# Stepwise changes to a nanobody directed at a nuclear transport factor 2 family protein

The target is a nuclear transport factor 2 family protein from Nocardioidaceae, possibly a single domain of it: MTDIEALTARLQRLEDIEAARNMHHVYAEILEEPNAKTVGQLFADDGVLRTPMGDFVGRDDIEGFYAMAFEADTSVKQHLIVNPKVISAEPGLVRLQSYFLYLGRGDDASVIGWGTYDDLIDVSGPDPLFREKTIGIIVGTTLEAGWKKVVQ

The starting binder is a nanobody: QVQLVESGGGVVQPGRSLRLSCAASGSVDSILFTGWYRQAPGKQRELVASIAVKKGKPNYADSVKGRFTISRDNSKNTMYLQMNSLKPEDTAVYYCYAVTKDKDSEDPFFWKLYWGQGTQVTVSS

Here is the predicted structure of the unmutated complex.
């Protein structure tokens, strides 16, 4: 491998990782003005979304999930996706693990919570696409109720 | 728990109509909204229509707008899907679903998703 080929490979790896990290900004922005079709377009045609409520396979199925989620949660909401860790970065394919903080202002309650994303992102095309996204929910509560005290 | 029982599927010619029913039982007061998914052979599952229990606001997939109408009889806890002008591409297993959220829950993020067993709709000459 020539020195130019080695440098080019290193640069491509950094560009792949940056494209994958930027996908978190794109995703969070879309969730602020929620539209299920727009969110579904962030997934590959055969993409997989794994949630605590089940797995959704393919873009049409995934759109259905986000449509249900946005209908169930009509609050003014914000997702802050933080601490992305690169788990692997092969040419055109990056895996990230991150946390998200959810803030929701609804008519009846304000909600705060956090969870995790495990994202496999295809960055080989002009726009990154989720190949797989796994959503974990760690905890959530209303601002009024606060965090439940752990009891034995 | 919520149990969902579908009925009304069958075989019809193109251009005809069918009406699907989904009767809910169990913890029905926890239902936020209910609706229909469908899955054709070899295709991805897709959301067809939904209706909010409290507000009665329906939503539809683009492929069925103007042809399908979802409604709910609150007194019977039964949801209906009126399918008019049926086309061969509407051939699928139709699944009723319900999304529930117990507002007395300690975790307001968690909803539950319940499915019926499915009913076959076949549109063919």
């Amino acid at each position: 491998m020539t020195d130019i080929e080695a440098l080019t490979a290193r640069l491509q790896r950094l560009e792949d990782i940056e494209a994958a990290r930027n996908m978190h900004h794109v995703y969070a922005e879309i969730l602020e003005e929620p539209n299920a079709k727009t969110v579904g377009q962030l997934f590959a045609d055969d993409g997989v979304l794994r949630t605590p409520m089940g797995d959704f396979v393919g873009r049409d199925d995934i759109e259905g999930f986000y449509a249900m989620a946005f209908e169930a949660d009509t609050s003014v909401k914000q997702h802050l996706i933080v601490n992305p860790k690169v788990i692997s970065a092969e040419p055109g394919l990056v895996r990230l693990q991150s946390y998200f903080l959810y803030l929701g202002r609804g008519d009846d309650a304000s909600v705060i919570g956090w969870g995790t994303y495990d994202d496999l992102i295809d960055v080989s095309g002009p726009d990154p696409l989720f190949r797989e996204k796994t959503i974990g929910i760690i905890v959530g509560t209303t601002l009024e109720a606060g965090w439940k005290k752990v009891v034995q | 728990q919520v149990q969902l029982v579908e009925s009304g599927g069958g075989v019809v010619q193109p251009g005809r109509s069918l009406r699907l029913s989904c009767a809910a039982s169990g913890s029905v007061d926890s239902i936020l909204f209910t609706g229909w998914y469908r899955q054709a052979p070899g295709k991805q599952r897709e959301l067809v229509a939904s209706i909010a229990v409290k507000k009665g606001k329906p939503n539809y997939a683009d492929s069925v707008k103007g042809r399908f109408t979802i409604s709910r009889d609150n007194s019977k806890n039964t949801m209906y899907l009126q399918m008019n002008s049926l086309k061969p591409e509407d051939t699928a297993v139709y699944y009723c679903y319900a999304v529930t959220k117990d507002k007395d829950s300690e975790d307001p993020f968690f909803w539950k998703l319940y499915w019926g067993q499915g009913t076959q709709v076949t549109v063919s000459s």

Numbering is sequential along each chain and follows no antibody scheme. The site spans a helical face of the target, including Asp61, Met68 and Glu71, and strands bearing Tyr102, Val111 and Ile137 to Thr141. The binder's framework, CDR1 and CDR2 meet the helical face, while CDR3 also reaches the strands.

All structures and effects on binding described here come from prediction, not from experiment. Each step changes binder residues in the parent sequence, the best design up to that point.

## Step 1: valine 99 to phenylalanine, phenylalanine 109 to leucine

Swapping in Phe99 and Leu109 is predicted to weaken binding. In the parent's CDR3, Val99 touches the target's Met68, and Phe109 covers a largely hydrophobic patch around its Tyr102, Val111 and Ile137. The variant has no reliable pose, so neither change can be singled out.

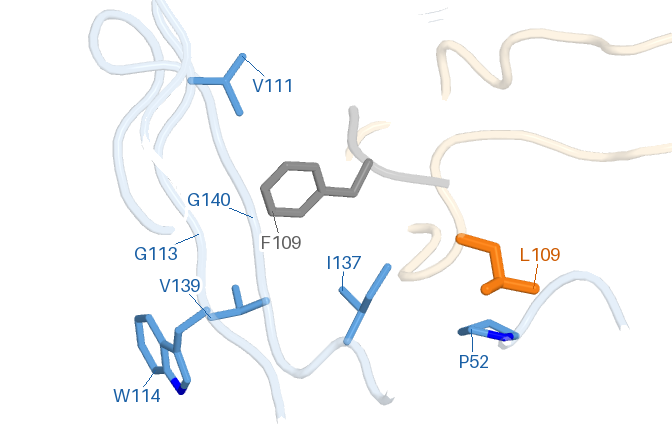
Phenylalanine 109 to leucine, overlaid on the parent pose near target Val111 and Ile137, with the old side chain gray, the new orange and target residues blue. Each close-up shows one of several predicted models, with close polar atoms joined by dashes; the discussion ignores those that don't recur across predictions.

## Step 2: phenylalanine 110 to tyrosine, leucine 113 to isoleucine

One would expect the Tyr110/Ile113 variant to bind more weakly than the parent sequence. Phe110 lies against the target's Ile137, and Leu113 against its Phe56 and Met68. An added hydroxyl or a shifted branch may disturb these nonpolar contacts, but the new pose is too uncertain to tell.

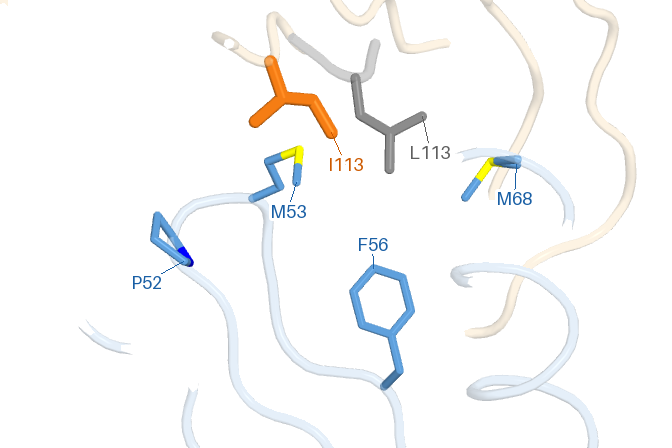
Leucine 113 to isoleucine, near target Phe56 and Met68.

## Step 3: proline 108 to threonine, leucine 113 to tyrosine

In prediction, the Thr108/Tyr113 variant looks like a far worse binder. Pro108 rests on the target's Gly140 and Thr141, where threonine would add polarity, and tyrosine may be too bulky for the space Leu113 occupies. No dependable pose supports either inference.

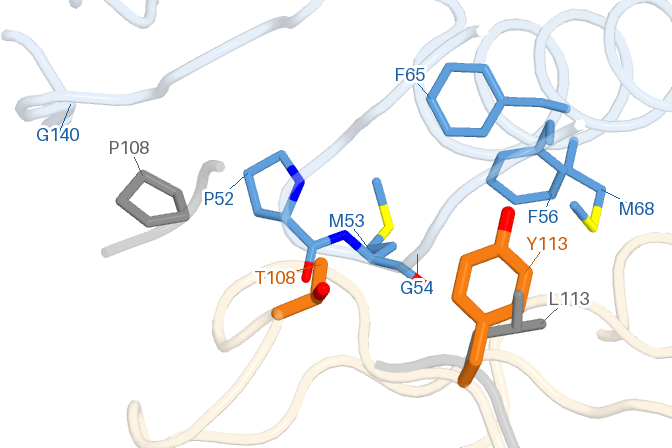
Leucine 113 to tyrosine and proline 108 to threonine, overlaid on the parent pose near target Phe56, Met68 and Gly140.

## Step 4: proline 108 to valine, phenylalanine 109 to leucine

With Val108 and Leu109, predicted affinity improves over the parent sequence. Valine keeps proline's contacts and adds the target's Val111, while leucine covers phenylalanine's patch except for Val139. Two aliphatic side chains appear to suit this surface, and both are carried forward.

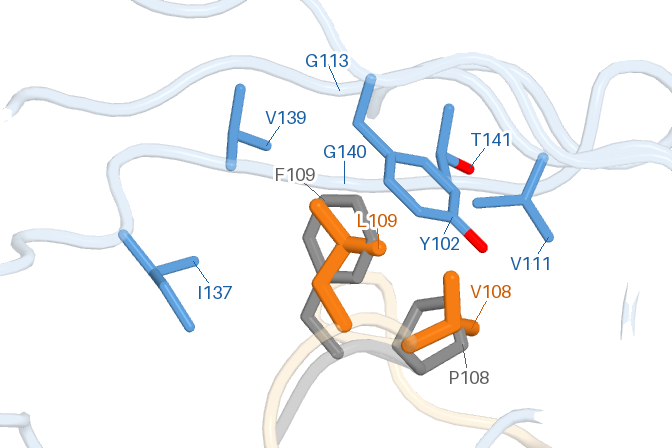
Phenylalanine 109 to leucine and proline 108 to valine, near target Tyr102, Val111 and Gly140.

## Step 5: valine 108 to proline, leucine 109 to alanine

If tested, the Pro108/Ala109 variant is expected to fall far behind the parent sequence. It docks unreliably. Since the starting design holds a pose with Pro108, the likelier culprit is alanine, too short to cover the target's Tyr102 and Ile137 as leucine does.

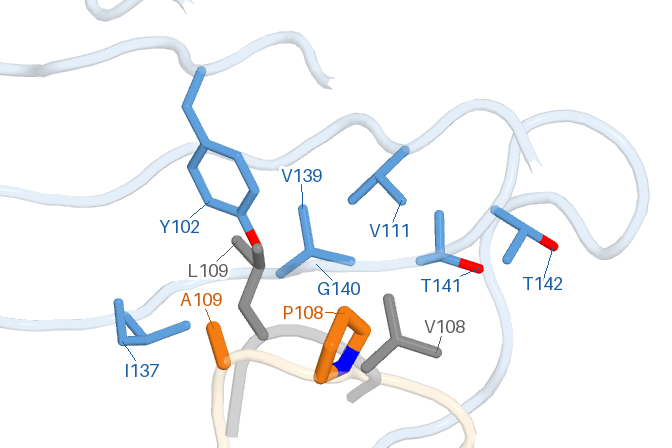
Leucine 109 to alanine and valine 108 to proline, near target Tyr102, Val111 and Ile137.

## Step 6: tyrosine 97 to alanine, valine 108 to isoleucine

With Ala97 and Ile108 in CDR3, modelled binding drops. Alanine gives up tyrosine's contact with the target's Met68, and the binder's Tyr37 loses its hold on Asp61. Isoleucine still meets the target's Val111 and Thr141 and forms a backbone hydrogen bond with Gly140, so the missing ring is the more plausible cause.

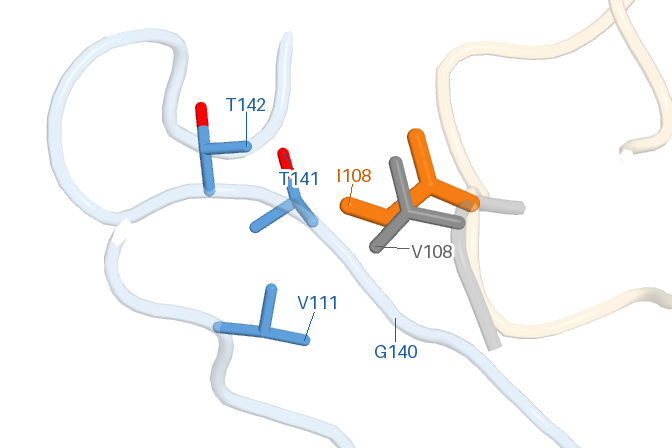
Valine 108 to isoleucine, near target Val111, Gly140 and Thr141.

## Step 7: valine 108 to asparagine, leucine 113 to isoleucine

Introducing Asn108 and Ile113 is predicted to leave a much weaker binder, with no trustworthy pose. A polar amide is probably a poor partner for the target's Val111, although Ile113, shared with step 2, may also contribute.

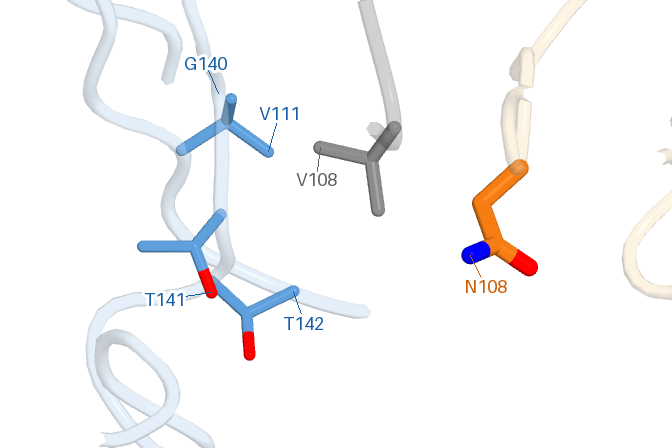
Valine 108 to asparagine, overlaid on the parent pose near target Val111 and Thr141.

## Step 8: phenylalanine 33 to tryptophan, serine 50 to phenylalanine

One would expect the Trp33/Phe50 variant to bind far more weakly. Phe33 in CDR1 contacts the target's Met68, Glu71 and Ala72, and Ser50 in CDR2 hydrogen-bonds to Glu71. Enlarging both removes that hydroxyl and may crowd the helix, though no clear pose emerges.

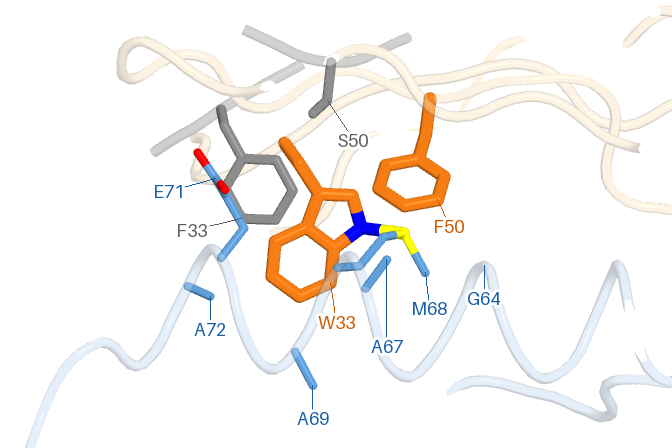
Phenylalanine 33 to tryptophan and serine 50 to phenylalanine, near target Met68, Glu71 and Ala72.

## Step 9: asparagine 59 to tyrosine, leucine 109 to aspartate

The Tyr59/Asp109 variant looks like a far worse binder in the model, which cannot place it reliably. Asn59 in CDR2 only grazes the target's Glu71, whereas Leu109 occupies the hydrophobic patch. Burying a carboxylate there is probably the greater cost.

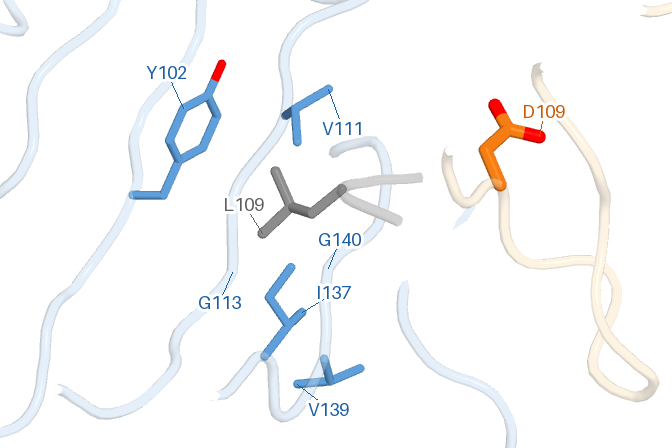
Leucine 109 to aspartate, overlaid on the parent pose near target Tyr102, Val111 and Ile137.

## Step 10: alanine 52 to glycine, glutamate 106 to aspartate

For Gly52 with Asp106, computed affinity improves, and both are kept. Ala52 in CDR2 has no stable contact, while glycine just reaches the target's Glu71. In CDR3, Glu106 lies against the target's Lys148, and the shorter aspartate brushes Lys148 and Gly140. Such faint contacts do not explain the gain.

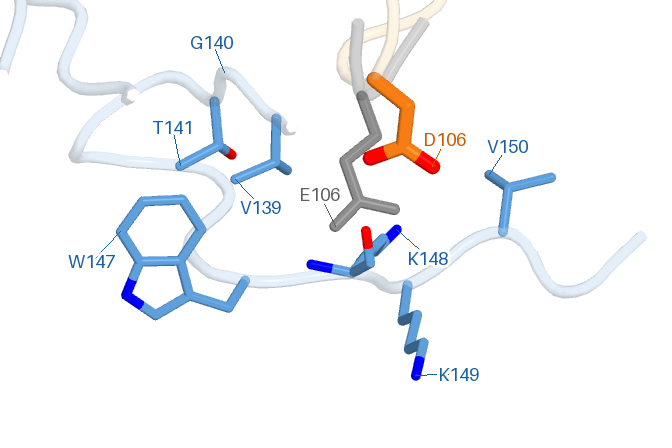
Glutamate 106 to aspartate, near target Gly140 and Lys148.

## Step 11: aspartate 107 to asparagine, leucine 113 to alanine

If tested, the Asn107/Ala113 variant is expected to come out ahead, and it becomes the parent sequence. Asp107 has no lasting contact, but asparagine touches the target's Val139 and hydrogen-bonds to the backbone of Ile138 and Gly140. Unlike a carboxylate, its amide can donate hydrogen bonds as well as accept them.

The pose also shifts: position 113 trades the target's Phe56 and Met68 for Met53, and the binder's Lys54 gains a hydrogen bond to Thr74. Credit cannot be divided between the changes.

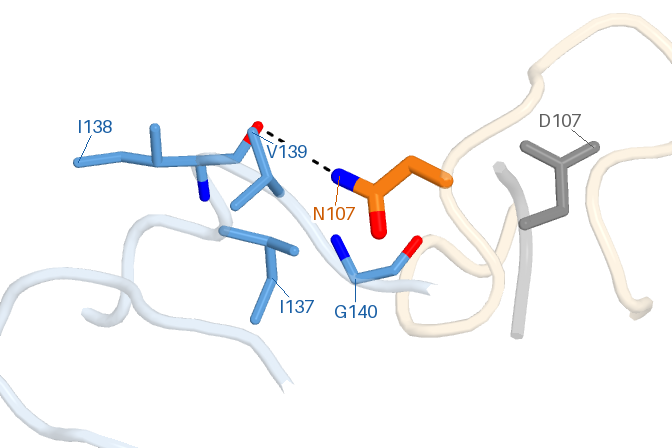
Aspartate 107 to asparagine, near target Ile138, Val139 and Gly140.

## Step 12: lysine 54 to tyrosine, asparagine 59 to arginine

With Tyr54 and Arg59 in CDR2, modelled binding drops sharply and the pose becomes uncertain. Lys54 hydrogen-bonds to the target's Thr74 and, through its backbone, to Glu71, while Asn59 skims Gly64 and Met68. The larger replacements may dislodge this loop.

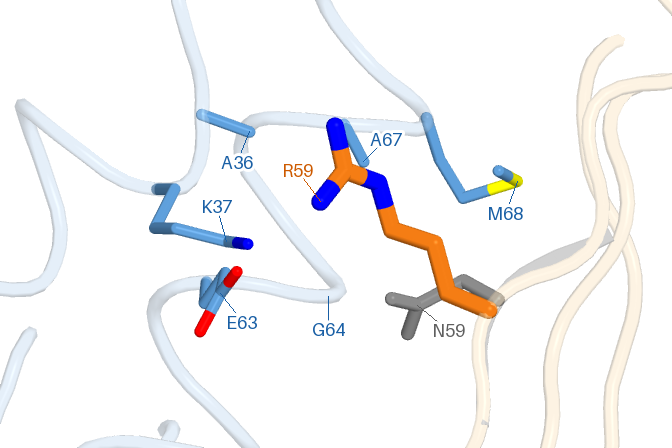
Asparagine 59 to arginine, overlaid on the parent pose near target Gly64 and Met68.

## Step 13: lysine 55 to arginine, lysine 101 to arginine

Swapping in Arg55 and Arg101 is predicted to leave an about equally good binder, and the parent sequence stays. In CDR2, Arg55 and Lys57 form salt bridges with the target's Glu71, but the loop's backbone hydrogen bonds to it are lost, which may cancel the benefit. Position 101 in CDR3 makes no steady contact either way.

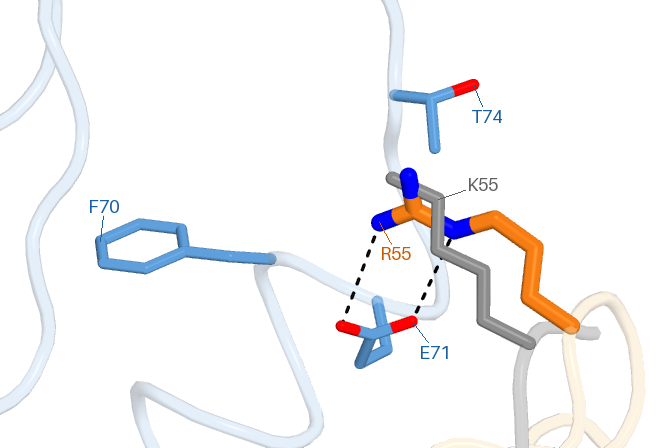
Lysine 55 to arginine, near target Glu71 and Thr74.

## Step 14: phenylalanine 33 to valine, valine 99 to phenylalanine

One would expect the Val33/Phe99 variant to bind about as tightly as the parent sequence, which is retained. Position 33 keeps the target's Met68 and exchanges Phe65 for Glu71 and Ala72. Position 99 extends from Met53 alone to Phe65, Met68 and Ala69, so one ring appears to stand in for the other.

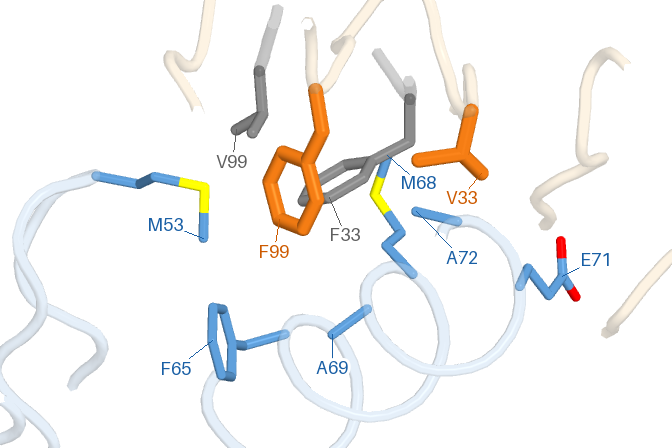
Phenylalanine 33 to valine and valine 99 to phenylalanine, near target Met53, Phe65 and Met68.

## Step 15: phenylalanine 33 to tyrosine, valine 108 to asparagine

In prediction, the Tyr33/Asn108 variant looks like a far worse binder. Tyrosine keeps the target's Met68 but loses Phe65. Asparagine leaves the target's Val111, Gly140 and Thr141 to hydrogen-bond with Trp147. Together with step 7, this suggests that position 108 needs a nonpolar side chain, although neither step isolates it.

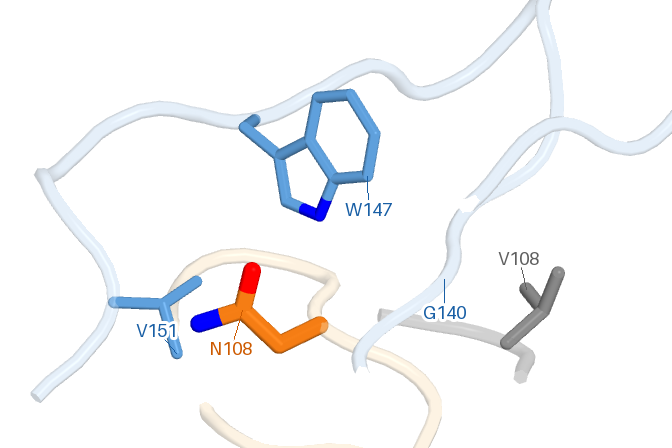
Valine 108 to asparagine, with the parent overlaid on the new pose near target Gly140 and Trp147.

## Step 16: glycine 56 to alanine, asparagine 107 to isoleucine

With Ala56 and Ile107, predicted affinity is greatly diminished and no pose is convincing. Isoleucine cannot reproduce asparagine's side-chain hydrogen bonding along the target's Ile138 and Gly140. Alanine may also strain CDR2 where the Gly56 backbone bonds to the target's Glu71.

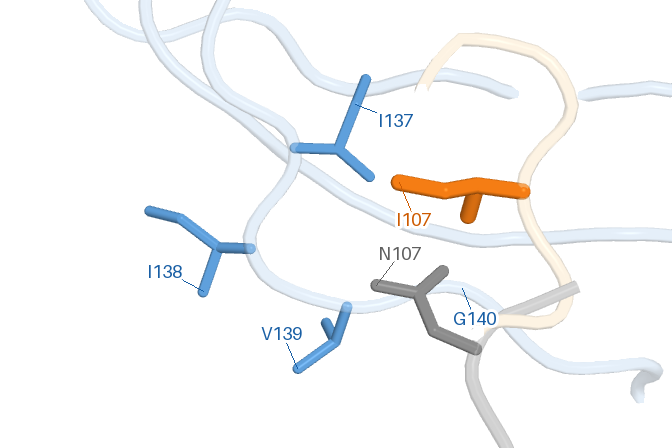
Asparagine 107 to isoleucine, overlaid on the parent pose near target Ile138 and Gly140.

## Step 17: serine 50 to threonine, valine 99 to proline

If tested, the Thr50/Pro99 variant is expected to fall far behind. Threonine preserves serine's contact with the target's Met68, but proline scarcely reaches Met53, and contacts with Glu71, Thr74 and Ile137 are lost elsewhere. Proline lacks a backbone NH and may distort the base of CDR3.

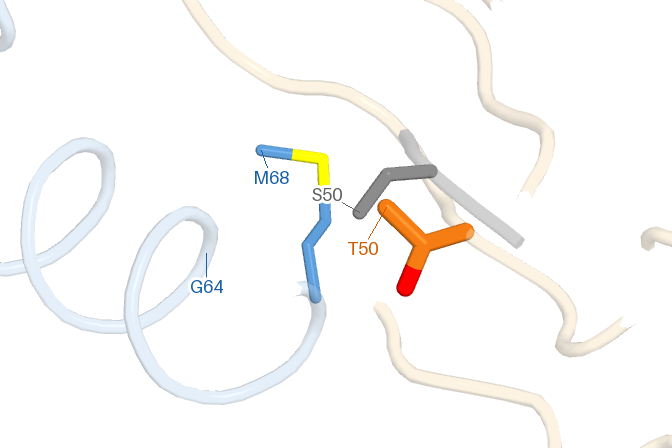
Serine 50 to threonine, near target Gly64 and Met68.

## Step 18: leucine 109 to phenylalanine, phenylalanine 110 to glutamine

With Phe109 and Gln110, modelled binding drops. Phenylalanine covers leucine's patch and adds the target's Ile137, but glutamine loses the contacts Phe110 makes with Pro52 and Ile137. The binder's Val108 also parts from the target's Val111. The polar residue at 110 is the likelier cause.

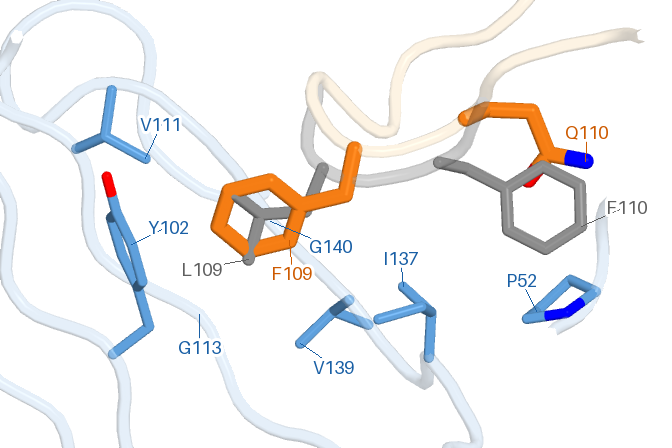
Leucine 109 to phenylalanine and phenylalanine 110 to glutamine, near target Pro52, Val111 and Ile137.

## The resulting design and the target's preferences

The best design comes from step 11 and carries Gly52, Asp106, Asn107, Val108, Leu109 and Ala113. It is predicted to bind far better than the starting nanobody, with a confidently modelled interface.

Its sequence is: QVQLVESGGGVVQPGRSLRLSCAASGSVDSILFTGWYRQAPGKQRELVASIGVKKGKPNYADSVKGRFTISRDNSKNTMYLQMNSLKPEDTAVYYCYAVTKDKDSDNVLFWKAYWGQGTQVTVSS

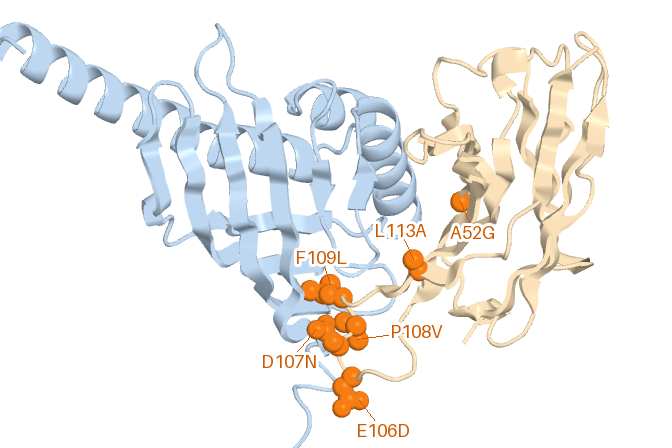
The final complex, with the target pale blue, the binder pale orange and side chains that differ from the start as orange spheres.

Along the target's strands, the predictions favor a CDR3 with an amide at 107 for the backbone of Ile138 and Gly140, valine at 108, and leucine at 109 on the Tyr102 and Val111 patch. Phenylalanine at 110 covers the target's Pro52 and Ile137, while the binder's Trp111 and a small residue at 113 meet Met53.

On the helical face, they favor nonpolar cover for the target's Phe65 and Met68, with phenylalanine at either 33 or 99. They also favor a CDR2 whose backbone from 54 to 57 bonds to Glu71; salt bridges there offer no predicted advantage.

On the evidence of paired changes, the features to avoid are polar side chains at 108 to 110, alanine at 97 or 109, proline at 99, and added bulk at 50, 54, 56 or 59.